The starting design is a 112-residue nanobody that lies against a mostly helical face of a HEPN domain protein from Syntrophaceticus schinkii, using its framework as well as its CDR loops. Both the structures and the changes in binding are computed, with a model scoring predicted interfaces in place of any measurement.

Target: MEKDTLIIYWVETANRDYETMLNLYKSRDYLWSLFIGHLVIEKLIKAVYVKNINDNPPRTHDLLRLAERAKIHTTEEQKDTLDLITTFNLKSASK

Starting nanobody: EVQLVESGGGLVQAGGSLRLSCVASGITIGNSAMAWYRQPPGNERDWVATIFRGFILYADSVKGRFTVSRDNAKNTLYLQMNSLEPEDTATYYCWDFNRNIWGQGTLVTVSS

Modelled complex:
């Protein structure tokens, strides 16, 4: 798959997941909304990784590790959020 | 006919501030993942920041000094650059992830 096509795929699917996340939140399905929010962030980080680094991002759900490999700056607050989302995903809906 | 047009570049002293704009036409950037890149003279294009909806990602090199924002009413992406250093000298480009289009760039020169 061409690098540019993969990038577009990640951001377009992130956009669709974002809308699903919002709908789940409005429906008070908070656990599912959070899970989908994890997917949005993961896809964005992968799109940045593919654009900047190479077209073979690590197959991991550890968002902090992925962000670090993509050379994305994370604040301590963002690191805590990414760790929380990663931990939640491993416990509730990890696949 | 989709266009991204950057503006606001210029000459600034080290320690100074500058605000760049990227005006989009032919698309609504509110739903796009948008990025700022910069190309220092004689070097490759470096990623600066990405904004998608309410999510913003920054490169380590600009942490705490640069801020990205978006005005959906003006269909405009902004880059606020503070505490500028000579190493920030580059042509700055905005880029649309979803459409794979670049702006023409705006030159920022930071003198010591």
């Amino acid at each position: 798959m061409e690098k540019d096509t993969l990038i577009i795929y990640w951001v377009e699917t992130a956009n669709r997941d974002y809308e699903t996340m919002l709908n789940l939140y409005k429906s008070r399905d908070y656990l599912w909304s959070l899970f989908i929010g994890h997917l949005v962030i993961e896809k964005l980080i992968k799109a940045v990784y593919v654009k900047n680094i190479n077209d073979n991002p690590p197959r991991t759900h550890d968002l902090l590790r992925l962000a670090e490999r993509a050379k994305i700056h994370t604040t301590e607050e963002q690191k805590d959020t990414l760790d929380l989302i990663t931990t939640f995903n491993l416990k509730s809906a990890s696949k | 006919e989709v266009q991204l047009v950057e503006s606001g570049g210029g000459l600034v002293q080290a320690g100074g501030s500058l605000r760049l704009s990227c005006v989009a036409s032919g698309i609504t950037i509110g739903n796009s993942a948008m990025a700022w890149y910069r190309q220092p003279p004689g070097n490759e294009r470096d990623w600066v920041a990405t904004i998608f909806r309410g999510f913003i990602l920054y490169a380590d090199s600009v942490k705490g000094r640069f801020t990205v924002s978006r005005d959906n009413a003006k269909n405009t992406l902004y880059l606020q650059m503070n505490s500028l250093e000579p190493e920030d000298t580059a042509t700055y480009y905005c880029w649309d992830f979803n459409r794979n289009i670049w702006g023409q760039g705006t030159l920022v020169t930071v003198s010591s």

Numbering runs sequentially along each chain and follows no antibody scheme. In CDR2, F52 and F55 cover a largely hydrophobic patch around target Y18, V40 and L44, while R53 pairs with target E19. From CDR3, F97 sits on target I7, V11, A47 and V48. Framework residues Y37, W95 and W102 gather around target K51, and binder Y58 makes a backbone-to-backbone hydrogen bond with H73 in a target loop.

Round 1 tries F52->I, which is far inferior to the starting design by the score. The phenylalanine touches target A14, N15, Y18, V40 and L44, but with isoleucine the model cannot place the nanobody reliably. Both are hydrophobic, so shape is the likelier problem: isoleucine branches right beside the backbone.

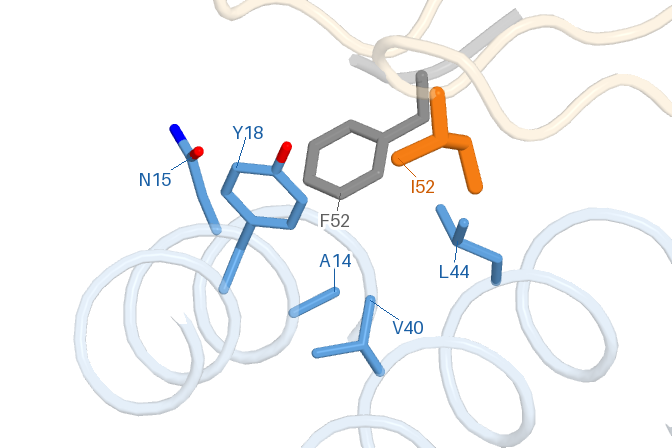
F52->I overlaid on the parent pose near target A14, N15, Y18, V40 and L44, with the old side chain gray, the new one orange and target residues blue. Each close-up shows one of several predicted models, with close polar atoms joined by dashes; some don't hold up in repeat predictions, and the text doesn't count them.

In round 2, R53->H leaves the score essentially level. Histidine still rests on target Y18 but gives up the hydrogen bond to N15 and the salt bridge to E19, and binder N98 slips off target V11. Those polar links apparently add little, perhaps because water competes for them. The parent sequence keeps its arginine.

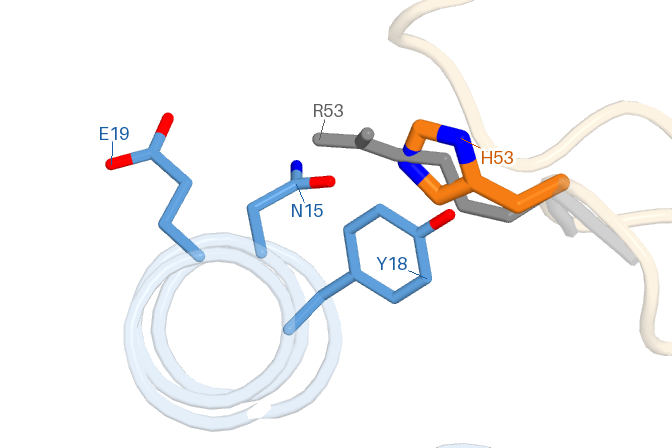
R53->H beside target N15, Y18 and E19.

Round 3 combines F52->I + N98->R + N100->A and scores as far inferior. In the parent, N98 touches target V11 and N100 hydrogen-bonds to target D4; the variant has no dependable pose. Since F52->I does as much damage alone, we learn little about the two CDR3 mutations.

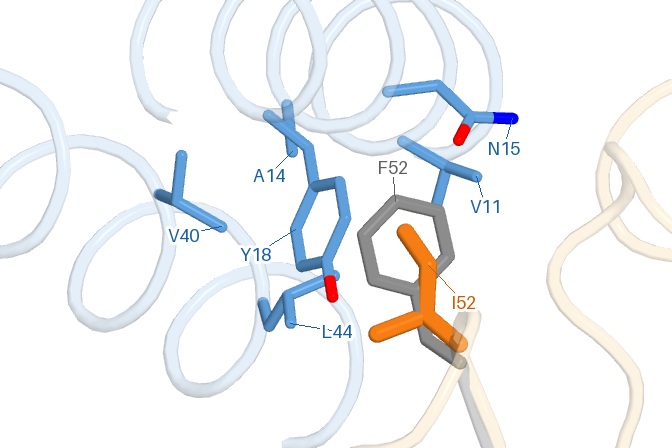
F52->I with target V11, A14, N15, Y18, V40 and L44.

F52->R, in round 4, is also far inferior by the score, and the docking becomes uncertain. Arginine has ample reach, but it would put a charge against target V40 and L44, where shedding water is probably costly.

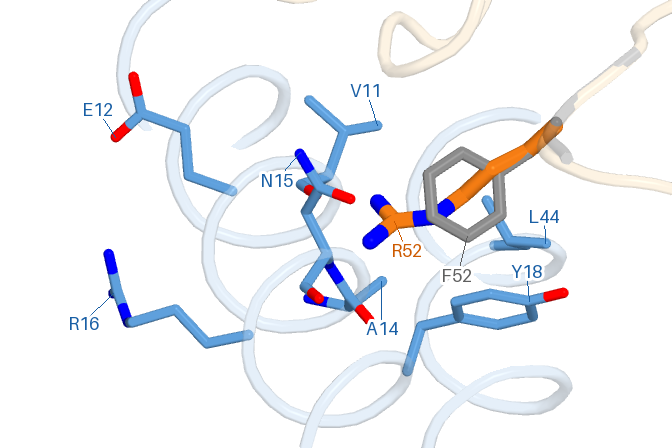
F52->R superimposed on the parent pose, among target residues including A14, N15, Y18 and L44.

Round 5 makes the same substitution in CDR3, F97->R, and the score ranks it far below the parent. No trustworthy complex emerges. The ring's partners, target I7, V11, A47 and V48, are all nonpolar and presumably offer a charged group no compensation for burial.

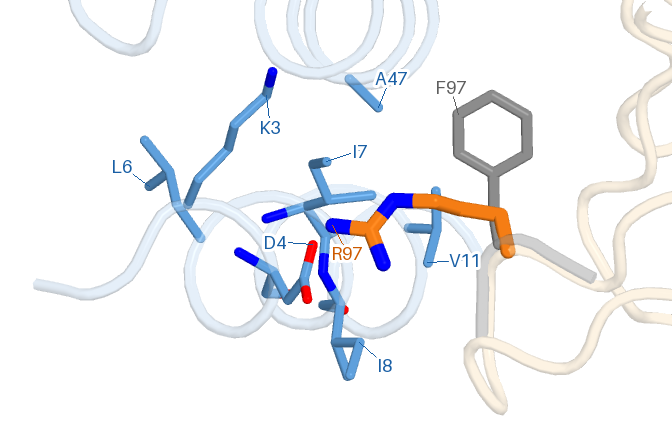
F97->R set on the parent pose near target I7, I8, V11 and A47.

For round 6, F55->S + L57->K + F97->Y proves greatly inferior by the score, again without a settled pose. Serine removes a ring that covers target Y18, V40, I41 and L44, lysine brings charge to where leucine meets target I72, and tyrosine adds a hydroxyl at 97. Lost hydrophobic coverage is a plausible cause, though the three effects cannot be separated here.

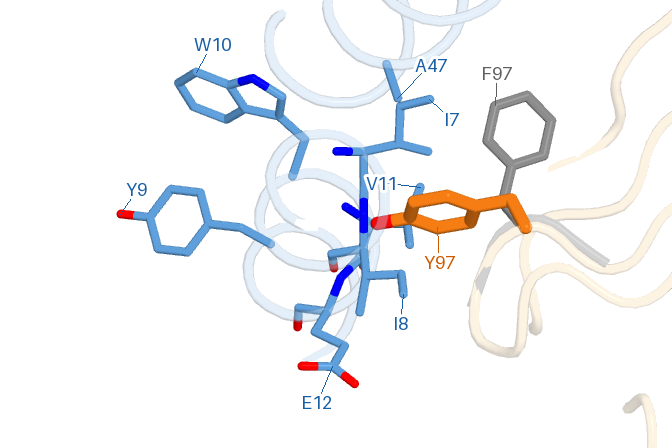
F97->Y overlaid on the parent pose, with target I7, V11, A47 and their neighbors.

Round 7 brings N31->K in CDR1, which is superior by the score and becomes the parent sequence. Position 31 hydrogen-bonds to target N15 through the backbone both before and after. The new contacts are elsewhere: binder F97 reaches target K51, and binder N98 gains a hydrogen bond to target E12. A positive charge may suit the neighborhood of target E12 and E19, but no direct lysine contact explains the gain.

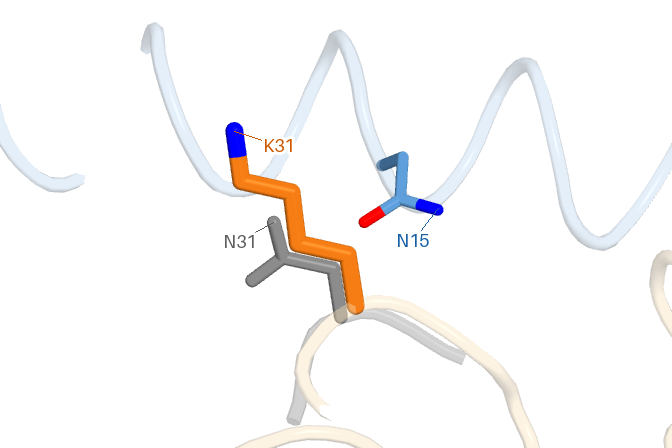
N31->K next to target N15.

With A33->I + F52->V + N100->D, round 8 is far inferior to this new parent by the score, and its binding mode is unresolved. Isoleucine adds bulk against target V11, valine puts a short, branched side chain in the ring's place, and aspartate brings a like charge toward target D4. Any of these could contribute.

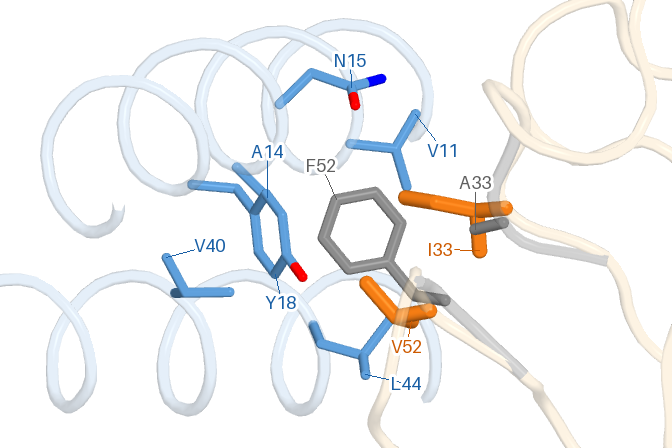
F52->V + A33->I placed on the parent pose by target V11, A14, N15, Y18, V40 and L44.

A33->Y alone is inferior by the score in round 9. Alanine touches only target V11, whereas tyrosine also reaches L44 and A47. However, binder T50 loses target V48, and binder F97 loses both A47 and V48. The larger ring seems to win its contacts by crowding out its neighbors.

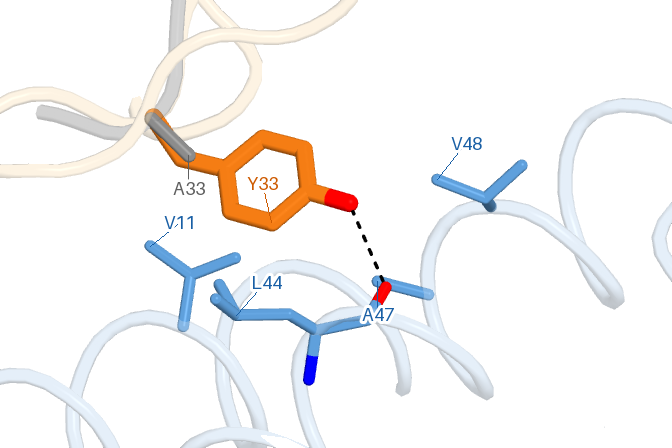
A33->Y among target V11, L44, A47 and V48.

In round 10 the score rates N100->Q superior, and it joins K31 in the parent sequence. Asparagine's hydrogen bond to target D4 gives way to glutamine packing against both D4 and I8. The extra methylene probably lets CDR3 cover more of this helix, which here seems worth more than the hydrogen bond.

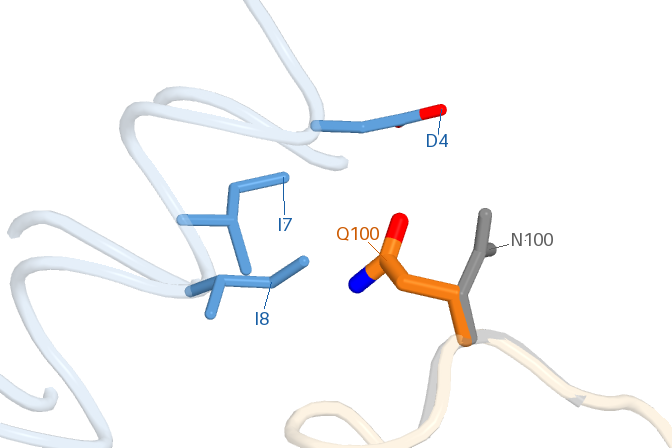
N100->Q alongside target D4, I7 and I8.

Round 11 tests F97->Y by itself, and the score is about unchanged, so the parent stands. Tyrosine keeps target I7, V11, A47 and K51 but loses V48, and a backbone hydrogen bond that the parent makes between binder D60 and target K71 disappears. The site evidently tolerates a hydroxyl on the ring, which points to the CDR2 mutations as the likelier trouble in round 6.

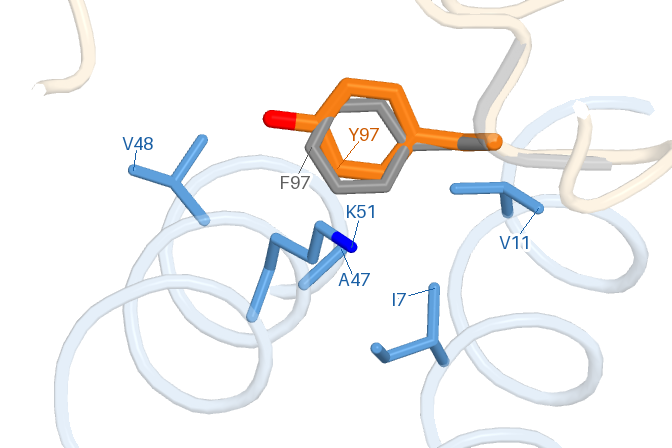
F97->Y against target I7, V11, A47, V48 and K51.

K31->R, the mutation in round 12, ties roughly with the parent and is not kept. Arginine preserves the backbone hydrogen bond to target N15 and adds a salt bridge to E19. As in round 2, pairing with that glutamate makes little predicted difference.

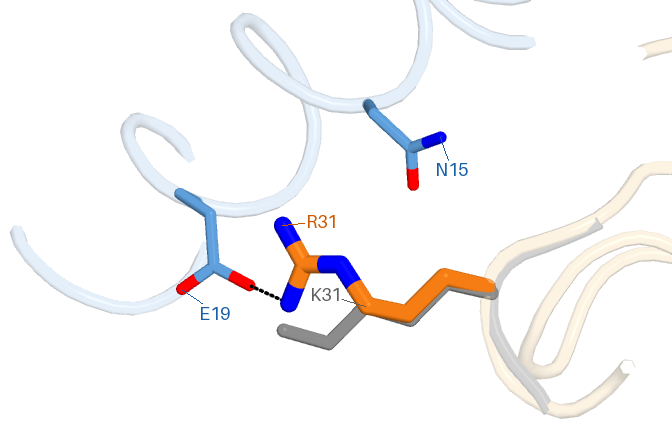
K31->R near target N15 and E19.

Round 13, A33->I + F55->D + L57->E, comes out far inferior by the score and yields no credible pose. In the parent, F55 now covers target Y18, M21, V40, I41 and L44, and L57 touches L44 and I72. Two carboxylates are likely a poor match for so greasy a surface, although extra bulk at 33, against target V11, may share the blame.

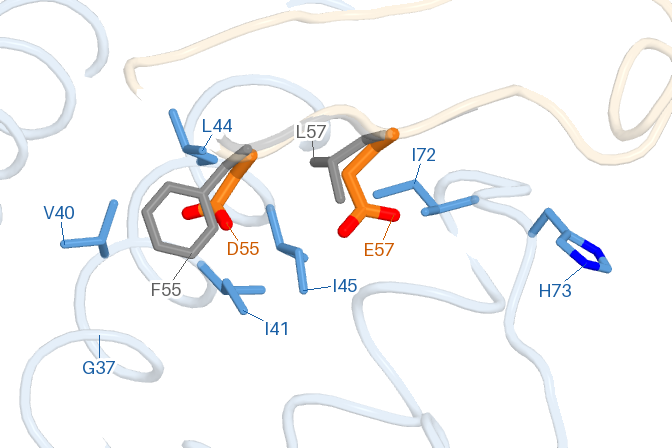
F55->D + L57->E superimposed on the parent pose near target V40, I41, L44, I45 and I72.

In round 14, N98->K scores as inferior to the parent. Asparagine both packs against target V11 and hydrogen-bonds to E12. Lysine makes a salt bridge with E12 but leaves V11, and binder Q100 comes away from target I8. The ion pair apparently does not repay the lost packing.

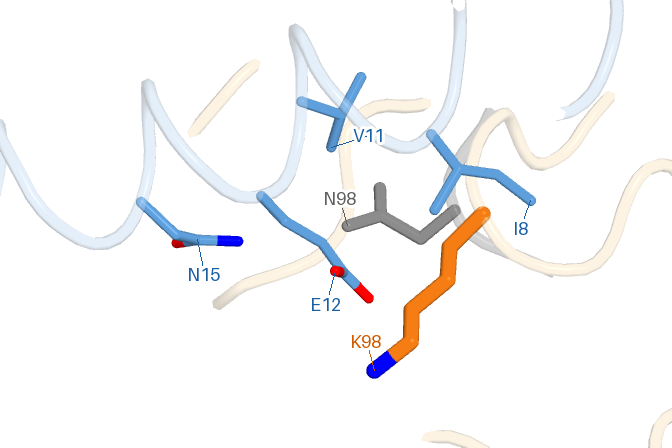
N98->K with target I8, V11, E12 and N15.

Round 15 tries F52->L, which is neither superior nor inferior by the score, so phenylalanine stays. Leucine holds target A14, N15 and L44 while releasing Y18 and V40. Binder T50 picks up target L44, and binder K31 loses its hydrogen bond to N15. An aromatic ring is therefore not essential. Leucine, like phenylalanine, branches one carbon farther out than isoleucine, which may explain the contrast with round 1, though the parent has changed since then.

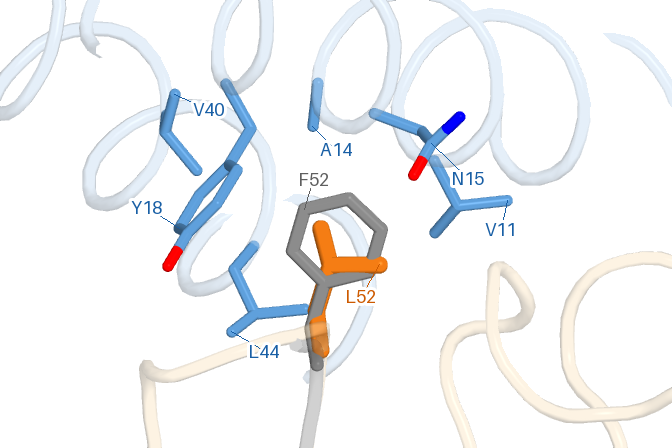
F52->L facing target V11, A14, N15, Y18, V40 and L44.

F52->Y + Y58->F + F97->Y is superior by the score in round 16, and all three mutations enter the parent sequence. Binder Y52 no longer touches target Y18, but it still packs on A14, N15, V40 and L44, and it adds hydrogen bonds to N15 and to the backbone of A14 and N15. F58 retains the backbone bond to target H73, and Y97 keeps all the partners of F97. Binder A33 loses target V11, and the bond from binder D60 to target K71 goes. The new hydrogen bonds make Y52 an attractive explanation, especially as F97->Y alone is neutral, but neither Y52 nor F58 is tested separately.

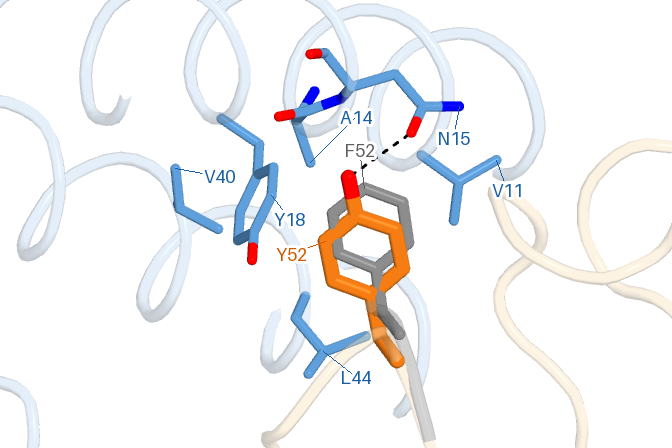
F52->Y amid target V11, A14, N15, Y18, V40 and L44.

Round 17 introduces T50->P, far inferior by the score and not retained. Threonine rests against target V48, while the proline variant cannot be docked with any certainty. Proline removes a backbone NH and restricts the strand leading into CDR2, so it may disturb how that loop is presented.

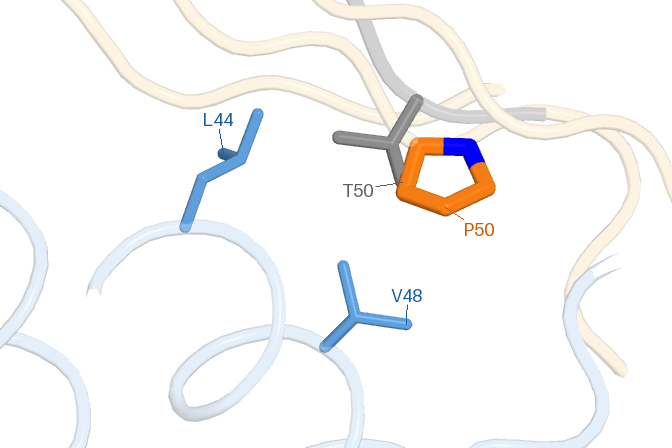
T50->P overlaid on the parent pose beside target L44 and V48.

The best design is thus the one from round 16, carrying N31->K + F52->Y + Y58->F + F97->Y + N100->Q. It is far superior to the start by the score, and its interface is predicted with confidence.

Final nanobody: EVQLVESGGGLVQAGGSLRLSCVASGITIGKSAMAWYRQPPGNERDWVATIYRGFILFADSVKGRFTVSRDNAKNTLYLQMNSLEPEDTATYYCWDYNRQIWGQGTLVTVSS

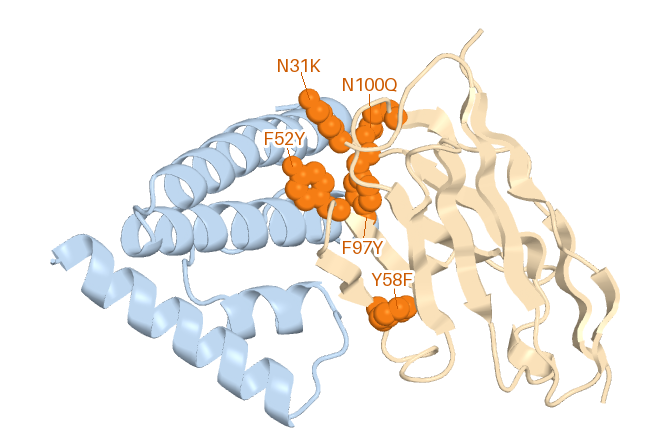
The final complex, with the target pale blue, the nanobody pale orange and side chains that differ from the start as orange spheres.

For this target, the predictions favor uncharged, well-fitted coverage of the hydrophobic helical face. Binder position 52 takes phenylalanine or leucine, or tyrosine as in the best design, where it also hydrogen-bonds to target A14 and N15. Position 97 suits phenylalanine or tyrosine over target I7, V11 and A47. Positions 55 and 57 appear best left hydrophobic, though they change only in combinations. Around this core, the model prefers lysine or arginine at 31, glutamine at 100 and asparagine over lysine at 98. The framework contacts with target K51 and the backbone bond to target H73 persist in the best design, but their worth is not tested directly.

The things to avoid, by these predictions, are arginine at 52 or 97, branching next to the backbone at 52, a large ring at 33, proline at 50 and probably charge at 55 and 57. Added salt bridges to target E12 or E19 bring no computed benefit here and are not worth sacrificing packing for.